# Mutating an antibody Fv against a bacterial sigma factor

The target is a bacterial RNA polymerase sigma factor, possibly just one domain of it.

Target sequence (residues cited without a prefix): DDLTLQEALNGFLGMLGEEKRNIFLRRYWYLDSVAEIAKRFGVSQSKVKTTLFRIRKQLREYLRKEGYTV

Starting Fv (heavy chain H: and light chain L:, each numbered sequentially): VH: DVQLQESGPSLVKPSQTLSLTCSVTGDSITRGYWSWIRKFPGNRLEYMGYVSGSGSTFYNPSLKSRISITRDTSKNQYYLDLNSVTTEDTATYYCANLDRGYWGQGTLVTVSA VL: DIVLTQSPATLSVTPGNSVSLSCRASQSVNYLLHWYQQKSHESPRLLIKFTSLLASGIPSRFSGSGSGTDFTLSINSVETEDFGMYFCQQSKRRLKTFGGGTKLEIK

Co-folded model of the target and the binder:
């Protein structure tokens, strides 16, 4: 199960465009703040928050489709 | 400040079991994937396998009949046992958490009569 | 097994110049390709995770690009501390595999 969930997450991240994937990974893998991400990508903090919100929503839908709860 | 440190013998005779310990400080082995990797003379790296934070294991098929990776969560240590070694098992052995980019310093194990 | 082929095997460069190192996979690894540096008598050091994400503490002169089967590590303005071995590694499969390495040496 751990490997299956990891494989599903990797598959989901592979479907994202590179910039969105890197924003997500910066936030959740490297634990960069929204401010640091905004500076690095040359976008507003609001844009980063909106982007992350939409990715999380898409991830939740993807995992439910793959048979995961929560 | 996560540290991984290999320990064990540096010389093992052919046909014996190579046994190594990885001591982990600064992070808990109950989370993530804890691996053994070796580097042969000539700089070839080979992934040997892992034990996960939940206790599940994976072994390189080329080693599966000879390898065991176990752990002791109370000591925050995990272990490599490689049975029936030959001189071709001479290598520098590393413990690592590849997801986090943490590696031990490595320990050279020579298999020689 | 997924075979990673690195080229060139050796790359001689004068400090201050820029270089690119290649890693090709025998089948797609999507974005799950990572780069390590290993200097003599040291353990590997993670440089790039997930094709293009710099690891913590790695200078910005390092960058990664590629997808699928073709990947590149770029070093802009090589410094003397950059000489050593570079390996790519894939995590698409549980059986991780490493490239044979590229030695970056002073010209």

All structures and effects on binding described here are computed rather than measured, and they may be mistaken.

## Step 1: S to F at position L:52

Mutating S to F at position L:52 makes the modelled interaction much weaker. In the parent sequence this CDR-L2 serine hydrogen-bonds to E18 and N22 of the target. Phenylalanine has no hydroxyl to offer them and needs far more room, so it probably fits poorly against this polar patch. The mutant cannot be placed reliably on the target, and the serine stays.

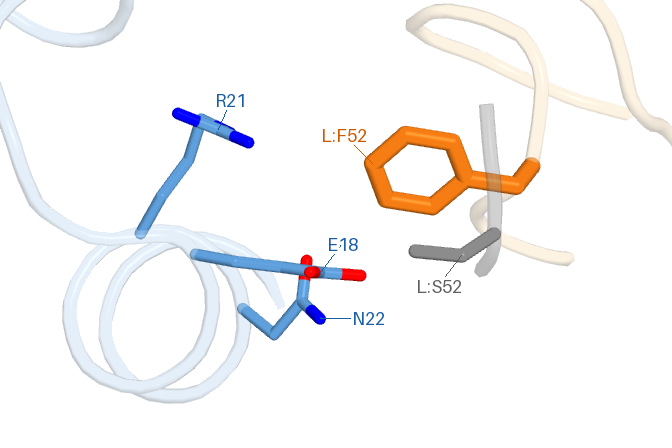
S to F at position L:52 beside E18, R21 and N22, with the old side chain in gray, the new one in orange and target residues in blue. Here and below, any dashes link polar atoms that lie close in one sampled model; the text follows the consensus of the predictions, so the two can differ.

## Step 2: R to G at position L:94

With R to G at position L:94, predicted binding is essentially unchanged. The CDR-L3 arginine rests against the target's L3, whereas glycine only grazes it. Removing the whole side chain costs so little that this contact appears to be peripheral. The parent sequence is kept.

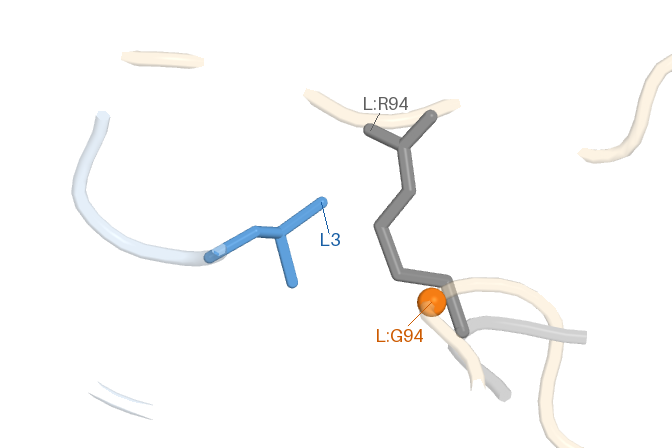
R to G at position L:94, shown with target residue L3.

## Step 3: S to Q at position H:54

The mutation S to Q at position H:54 ranks about level with the parent sequence. The CDR-H2 serine forms a hydrogen bond to D2, while the longer glutamine finds no lasting partner. A bond near the end of the target chain may be worth little because water can readily replace it. The mutation is not adopted.

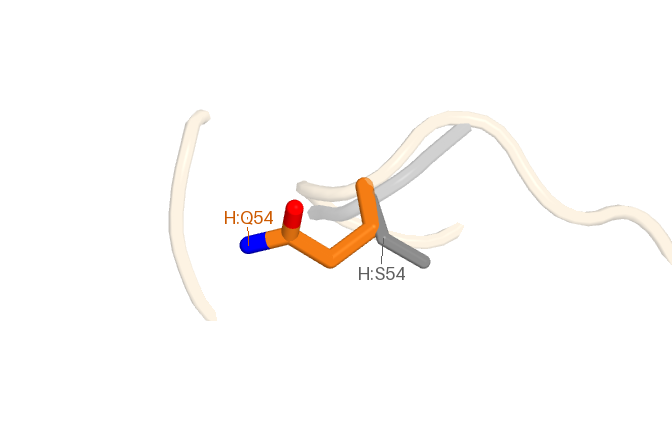
S to Q at position H:54, with the old binder laid onto the new pose and no target residue near enough to draw.

## Step 4: R to K at position H:100

Changing R to K at position H:100 is expected neither to help nor to hurt. Neither side chain makes a persistent contact with the target from this CDR-H3 position, and the positive charge is conserved, so the interface has little reason to respond. Arginine remains.

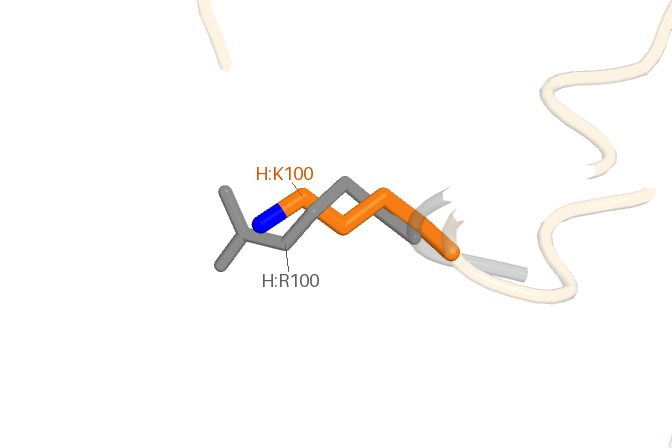
R to K at position H:100, where no target residue lies close enough to be drawn.

## Step 5: Y to S at position H:50 and L to F at position L:53

Together, Y to S at position H:50 and L to F at position L:53 sharply reduce predicted binding. In the parent sequence, H:Y50 of CDR-H2 only brushes the target's L3, while L:L53 of CDR-L2 nestles against N22, L25 and Y30. The double mutant has no dependable modelled position on the target.

A rigid phenyl ring could crowd the site that leucine fills, or losing the tyrosine could remove support from neighbouring loops. The two effects cannot be separated here, and both mutations are dropped.

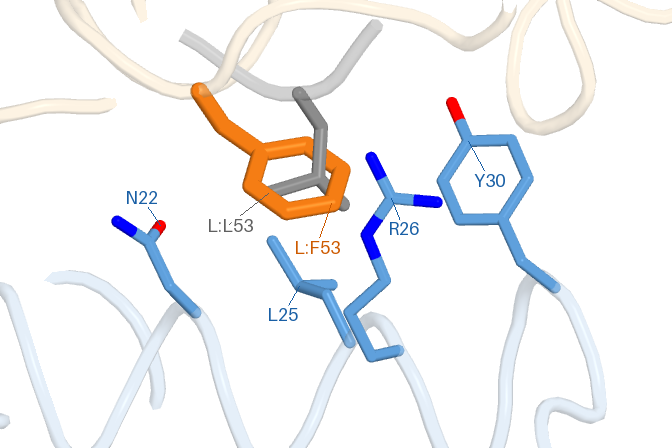
L to F at position L:53, shown with target residues N22, L25, R26 and Y30.

## Step 6: L to N at position L:54

Replacing L with N at position L:54 leaves the modelled interaction about as strong as before. The CDR-L2 leucine hydrogen-bonds to Y30 through its backbone, whereas asparagine makes only glancing contact with R26 and Y30. Neither that bond nor the hydrophobic side chain seems essential. The parent sequence carries on.

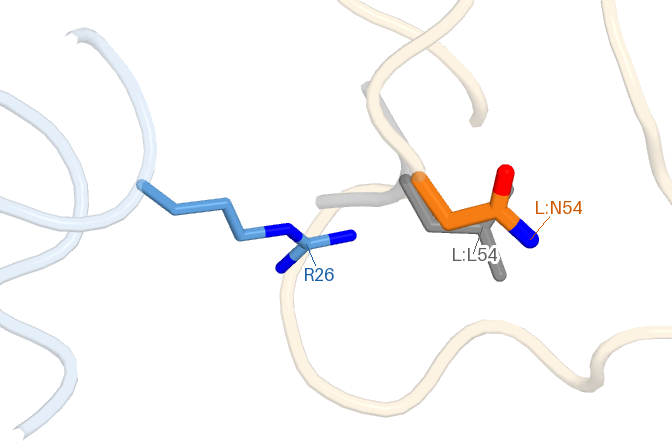
L to N at position L:54, next to target residue R26.

## Step 7: Y to F at position L:31 and K to Q at position L:92

The design with Y to F at position L:31 and K to Q at position L:92 is predicted to bind more tightly. In CDR-L1, the tyrosine lies against N10, L13, G14 and R21 and hydrogen-bonds to the backbone of N10. Phenylalanine gives up that bond but covers the same residues. Position L:92, in CDR-L3, stays clear of the target as either lysine or glutamine.

The ring appears to matter more than its hydroxyl, which may barely repay the cost of shedding water. Removing the lysine's charge could also contribute indirectly, so neither mutation can be credited alone. Both enter the parent sequence.

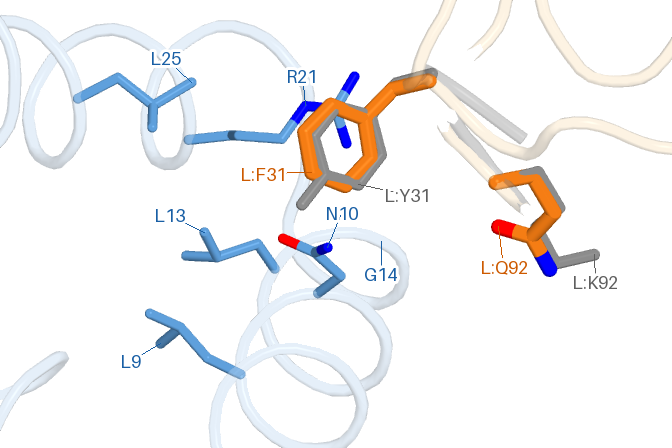
Y to F at position L:31 and K to Q at position L:92, with target residues L9, N10, L13, G14, R21 and L25.

## Step 8: L to I at position L:53

Predicted binding is improved by L to I at position L:53. In the current parent sequence, leucine touches N22, L25, R26 and Y30. Isoleucine lets go of R26 but keeps the others, and nearby L:F50 gains a contact with Y30.

Isoleucine is similar in size and hydrophobicity but branches closer to the backbone. That shape may let the loop settle differently around Y30. The mutation is carried forward.

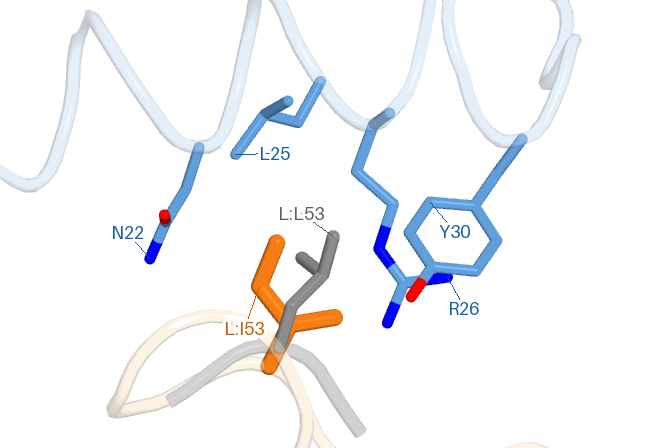
L to I at position L:53 among target residues N22, L25, R26 and Y30.

## Step 9: S to D at position L:52

The mutation S to D at position L:52 is expected to hurt badly. Serine's hydrogen bonds to E18 and N22 give way to a complex with no well-defined arrangement. Aspartate is fairly small, but it normally cannot donate a hydrogen bond from its side chain, and it would put a negative charge beside E18. As with phenylalanine, the loss of a compact donor is a likely cause. Serine is retained.

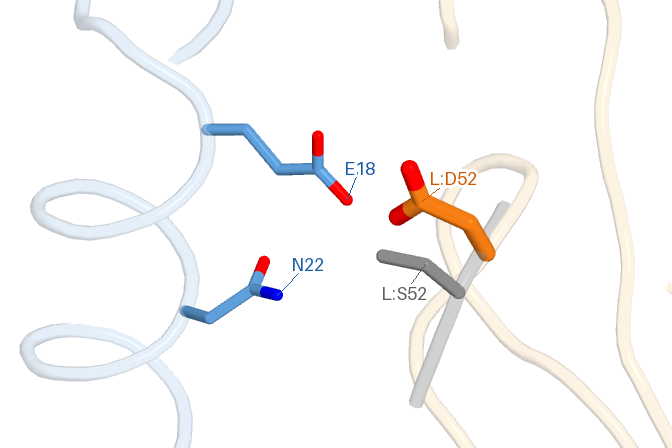
S to D at position L:52, shown with target residues E18 and N22.

## Step 10: Y to R at position H:33

With Y to R at position H:33, the design ranks lower. This CDR-H1 tyrosine leans on the target's L3 in the starting model but has no consistent contact in the current parent sequence. Arginine just reaches L3 and Q6. These faint contacts do not explain the decline, though the aromatic ring may help to shape the heavy-chain loops. The mutation is discarded.

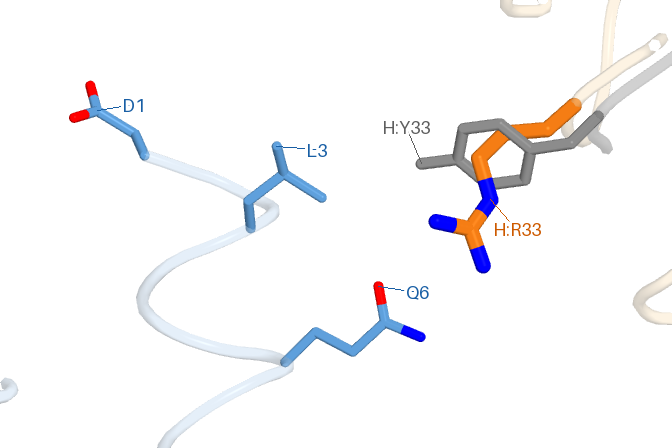
Y to R at position H:33, near target residues D1, L3 and Q6.

## Step 11: A to H at position L:55

The modelled interaction gets stronger with A to H at position L:55. Alanine, at the end of CDR-L2, makes no sustained contact with the target. Histidine both sits against Y30 and hydrogen-bonds to it, while L:F50 loses its own contact with that residue.

An imidazole ring suits a tyrosine partner because it offers a flat face together with polar nitrogens. That combination seems to outweigh what L:F50 gives up, and histidine joins the parent sequence.

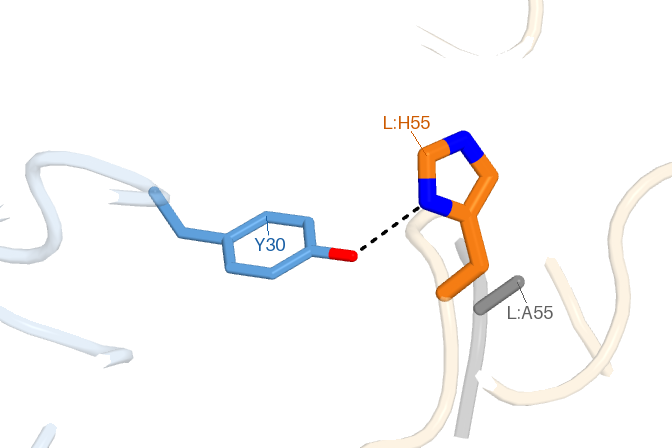
A to H at position L:55, beside target residue Y30.

## Step 12: I to L at position L:53

Reverting I to L at position L:53 leaves predicted binding about the same. Leucine keeps the contacts with N22, L25 and Y30 and regains the one with R26.

The advantage isoleucine showed in step 8 is therefore not evident here. One possibility is that it depended on L:F50 reaching Y30, a role that L:H55 has since taken over. A substitution's value can shift as its neighbours change. Isoleucine stays.

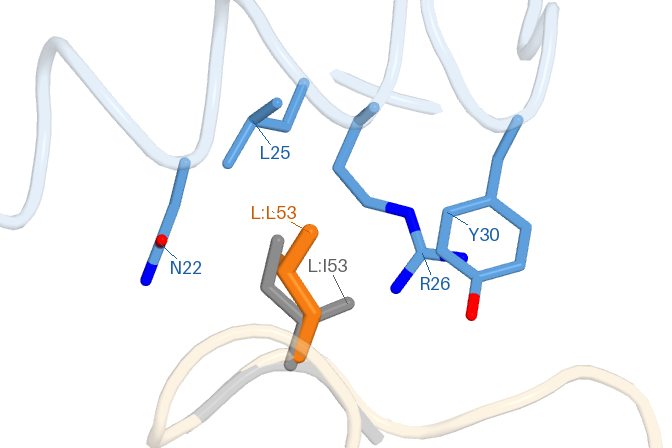
I to L at position L:53, with target residues N22, L25, R26 and Y30.

## Step 13: K to S at position L:49

After K to S at position L:49, the Fv is predicted to bind far more weakly. This framework lysine, just before CDR-L2, lies against W29. Serine loses that contact and forms a hydrogen bond to Y30 instead.

Lysine can lay its long hydrocarbon stem along a tryptophan ring, and its charge can interact favorably with the aromatic face. Serine can do neither, and the new bond apparently falls well short of compensating. Lysine is kept.

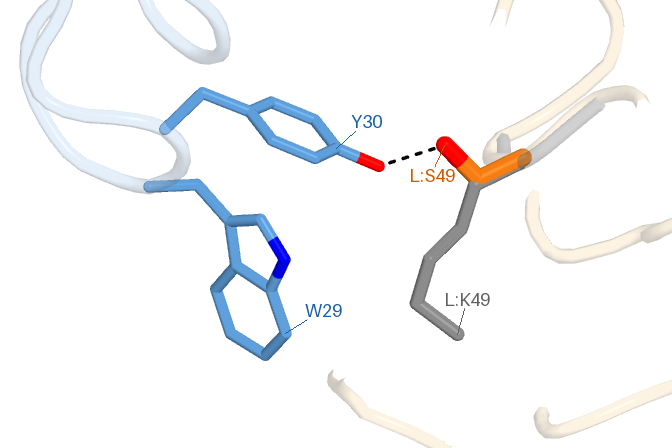
K to S at position L:49, shown with target residues W29 and Y30.

## Step 14: S to N at position L:52

Predicted binding is reduced by S to N at position L:52. Like serine, asparagine hydrogen-bonds to both E18 and N22, so the list of partners does not account for the loss. The larger amide may form those bonds with poorer geometry or at the cost of some strain.

The penalty is milder than for phenylalanine or aspartate, which fits a site that needs a donor and also prefers a small one. The parent sequence keeps its serine.

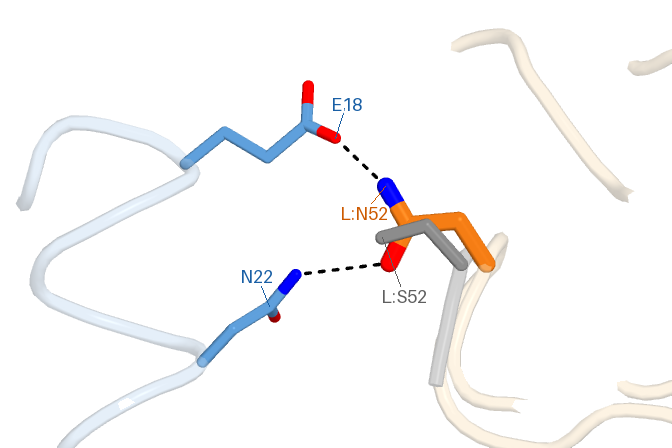
S to N at position L:52, alongside target residues E18 and N22.

## Step 15: R to S at position H:31 and I to L at position L:53

Combining R to S at position H:31 with I to L at position L:53 makes no appreciable difference to predicted binding. Position H:31, in CDR-H1, does not engage the target with either side chain. Leucine at L:53 again adds R26 to the contacts with N22, L25 and Y30. Since that mutation is neutral by itself in step 12, the heavy-chain change appears neutral too. Neither is adopted.

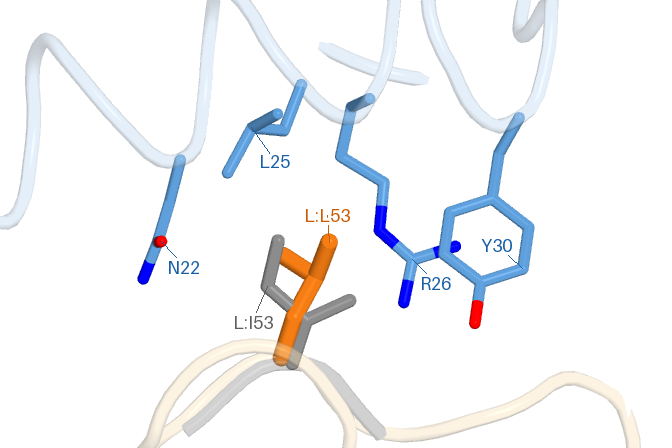
I to L at position L:53, surrounded by target residues N22, L25, R26 and Y30.

## The resulting design

The best design is the parent sequence established in step 11, carrying L:F31, L:Q92, L:I53 and L:H55. It ranks far higher than the starting Fv, although confidence in its modelled interface is only moderate.

Final sequence: VH: DVQLQESGPSLVKPSQTLSLTCSVTGDSITRGYWSWIRKFPGNRLEYMGYVSGSGSTFYNPSLKSRISITRDTSKNQYYLDLNSVTTEDTATYYCANLDRGYWGQGTLVTVSA VL: DIVLTQSPATLSVTPGNSVSLSCRASQSVNFLLHWYQQKSHESPRLLIKFTSILHSGIPSRFSGSGSGTDFTLSINSVETEDFGMYFCQQSQRRLKTFGGGTKLEIK

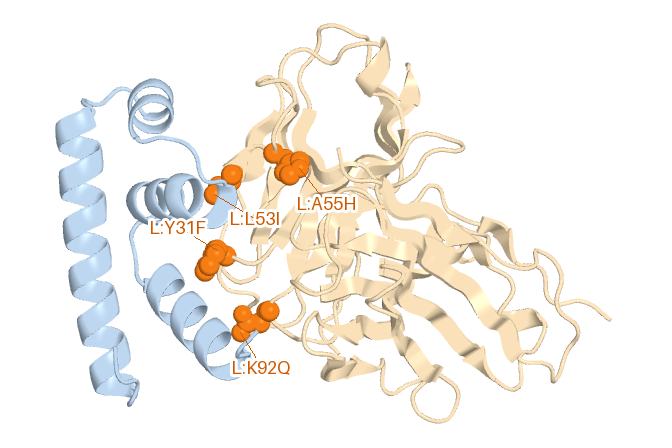
The whole final complex, with the target in pale blue, the binder in pale orange and the side chains that differ from the start as orange spheres.

## What this target wants from a binder

The predictions favor a binder that meets this helical surface mainly through its light chain, especially CDR-L2. They favor a small hydrogen-bond donor at L:52, with serine the best of those tried against E18 and N22. At L:53, isoleucine or leucine suits the surface formed by N22, L25 and Y30. A polar ring at L:55, as in histidine, adds both packing and a hydrogen bond to Y30.

W29 is covered by the long side chain of L:K49, together with L:F50 and H:D99, though the latter two are never varied. An aromatic ring at L:31 spans N10, L13, G14 and R21, with L:L32 also touching N10. Phenylalanine is favored at L:31, at least when paired with L:Q92.

The mutations tried at L:94, L:54, H:54, H:100 and H:31 matter little. The predictions argue against bulk or negative charge at L:52, shortening L:K49 to serine, arginine at H:33, and the pairing of H:S50 with L:F53. Throughout, how well a side chain suits its site is a better guide to predicted binding than whether it adds a hydrogen bond.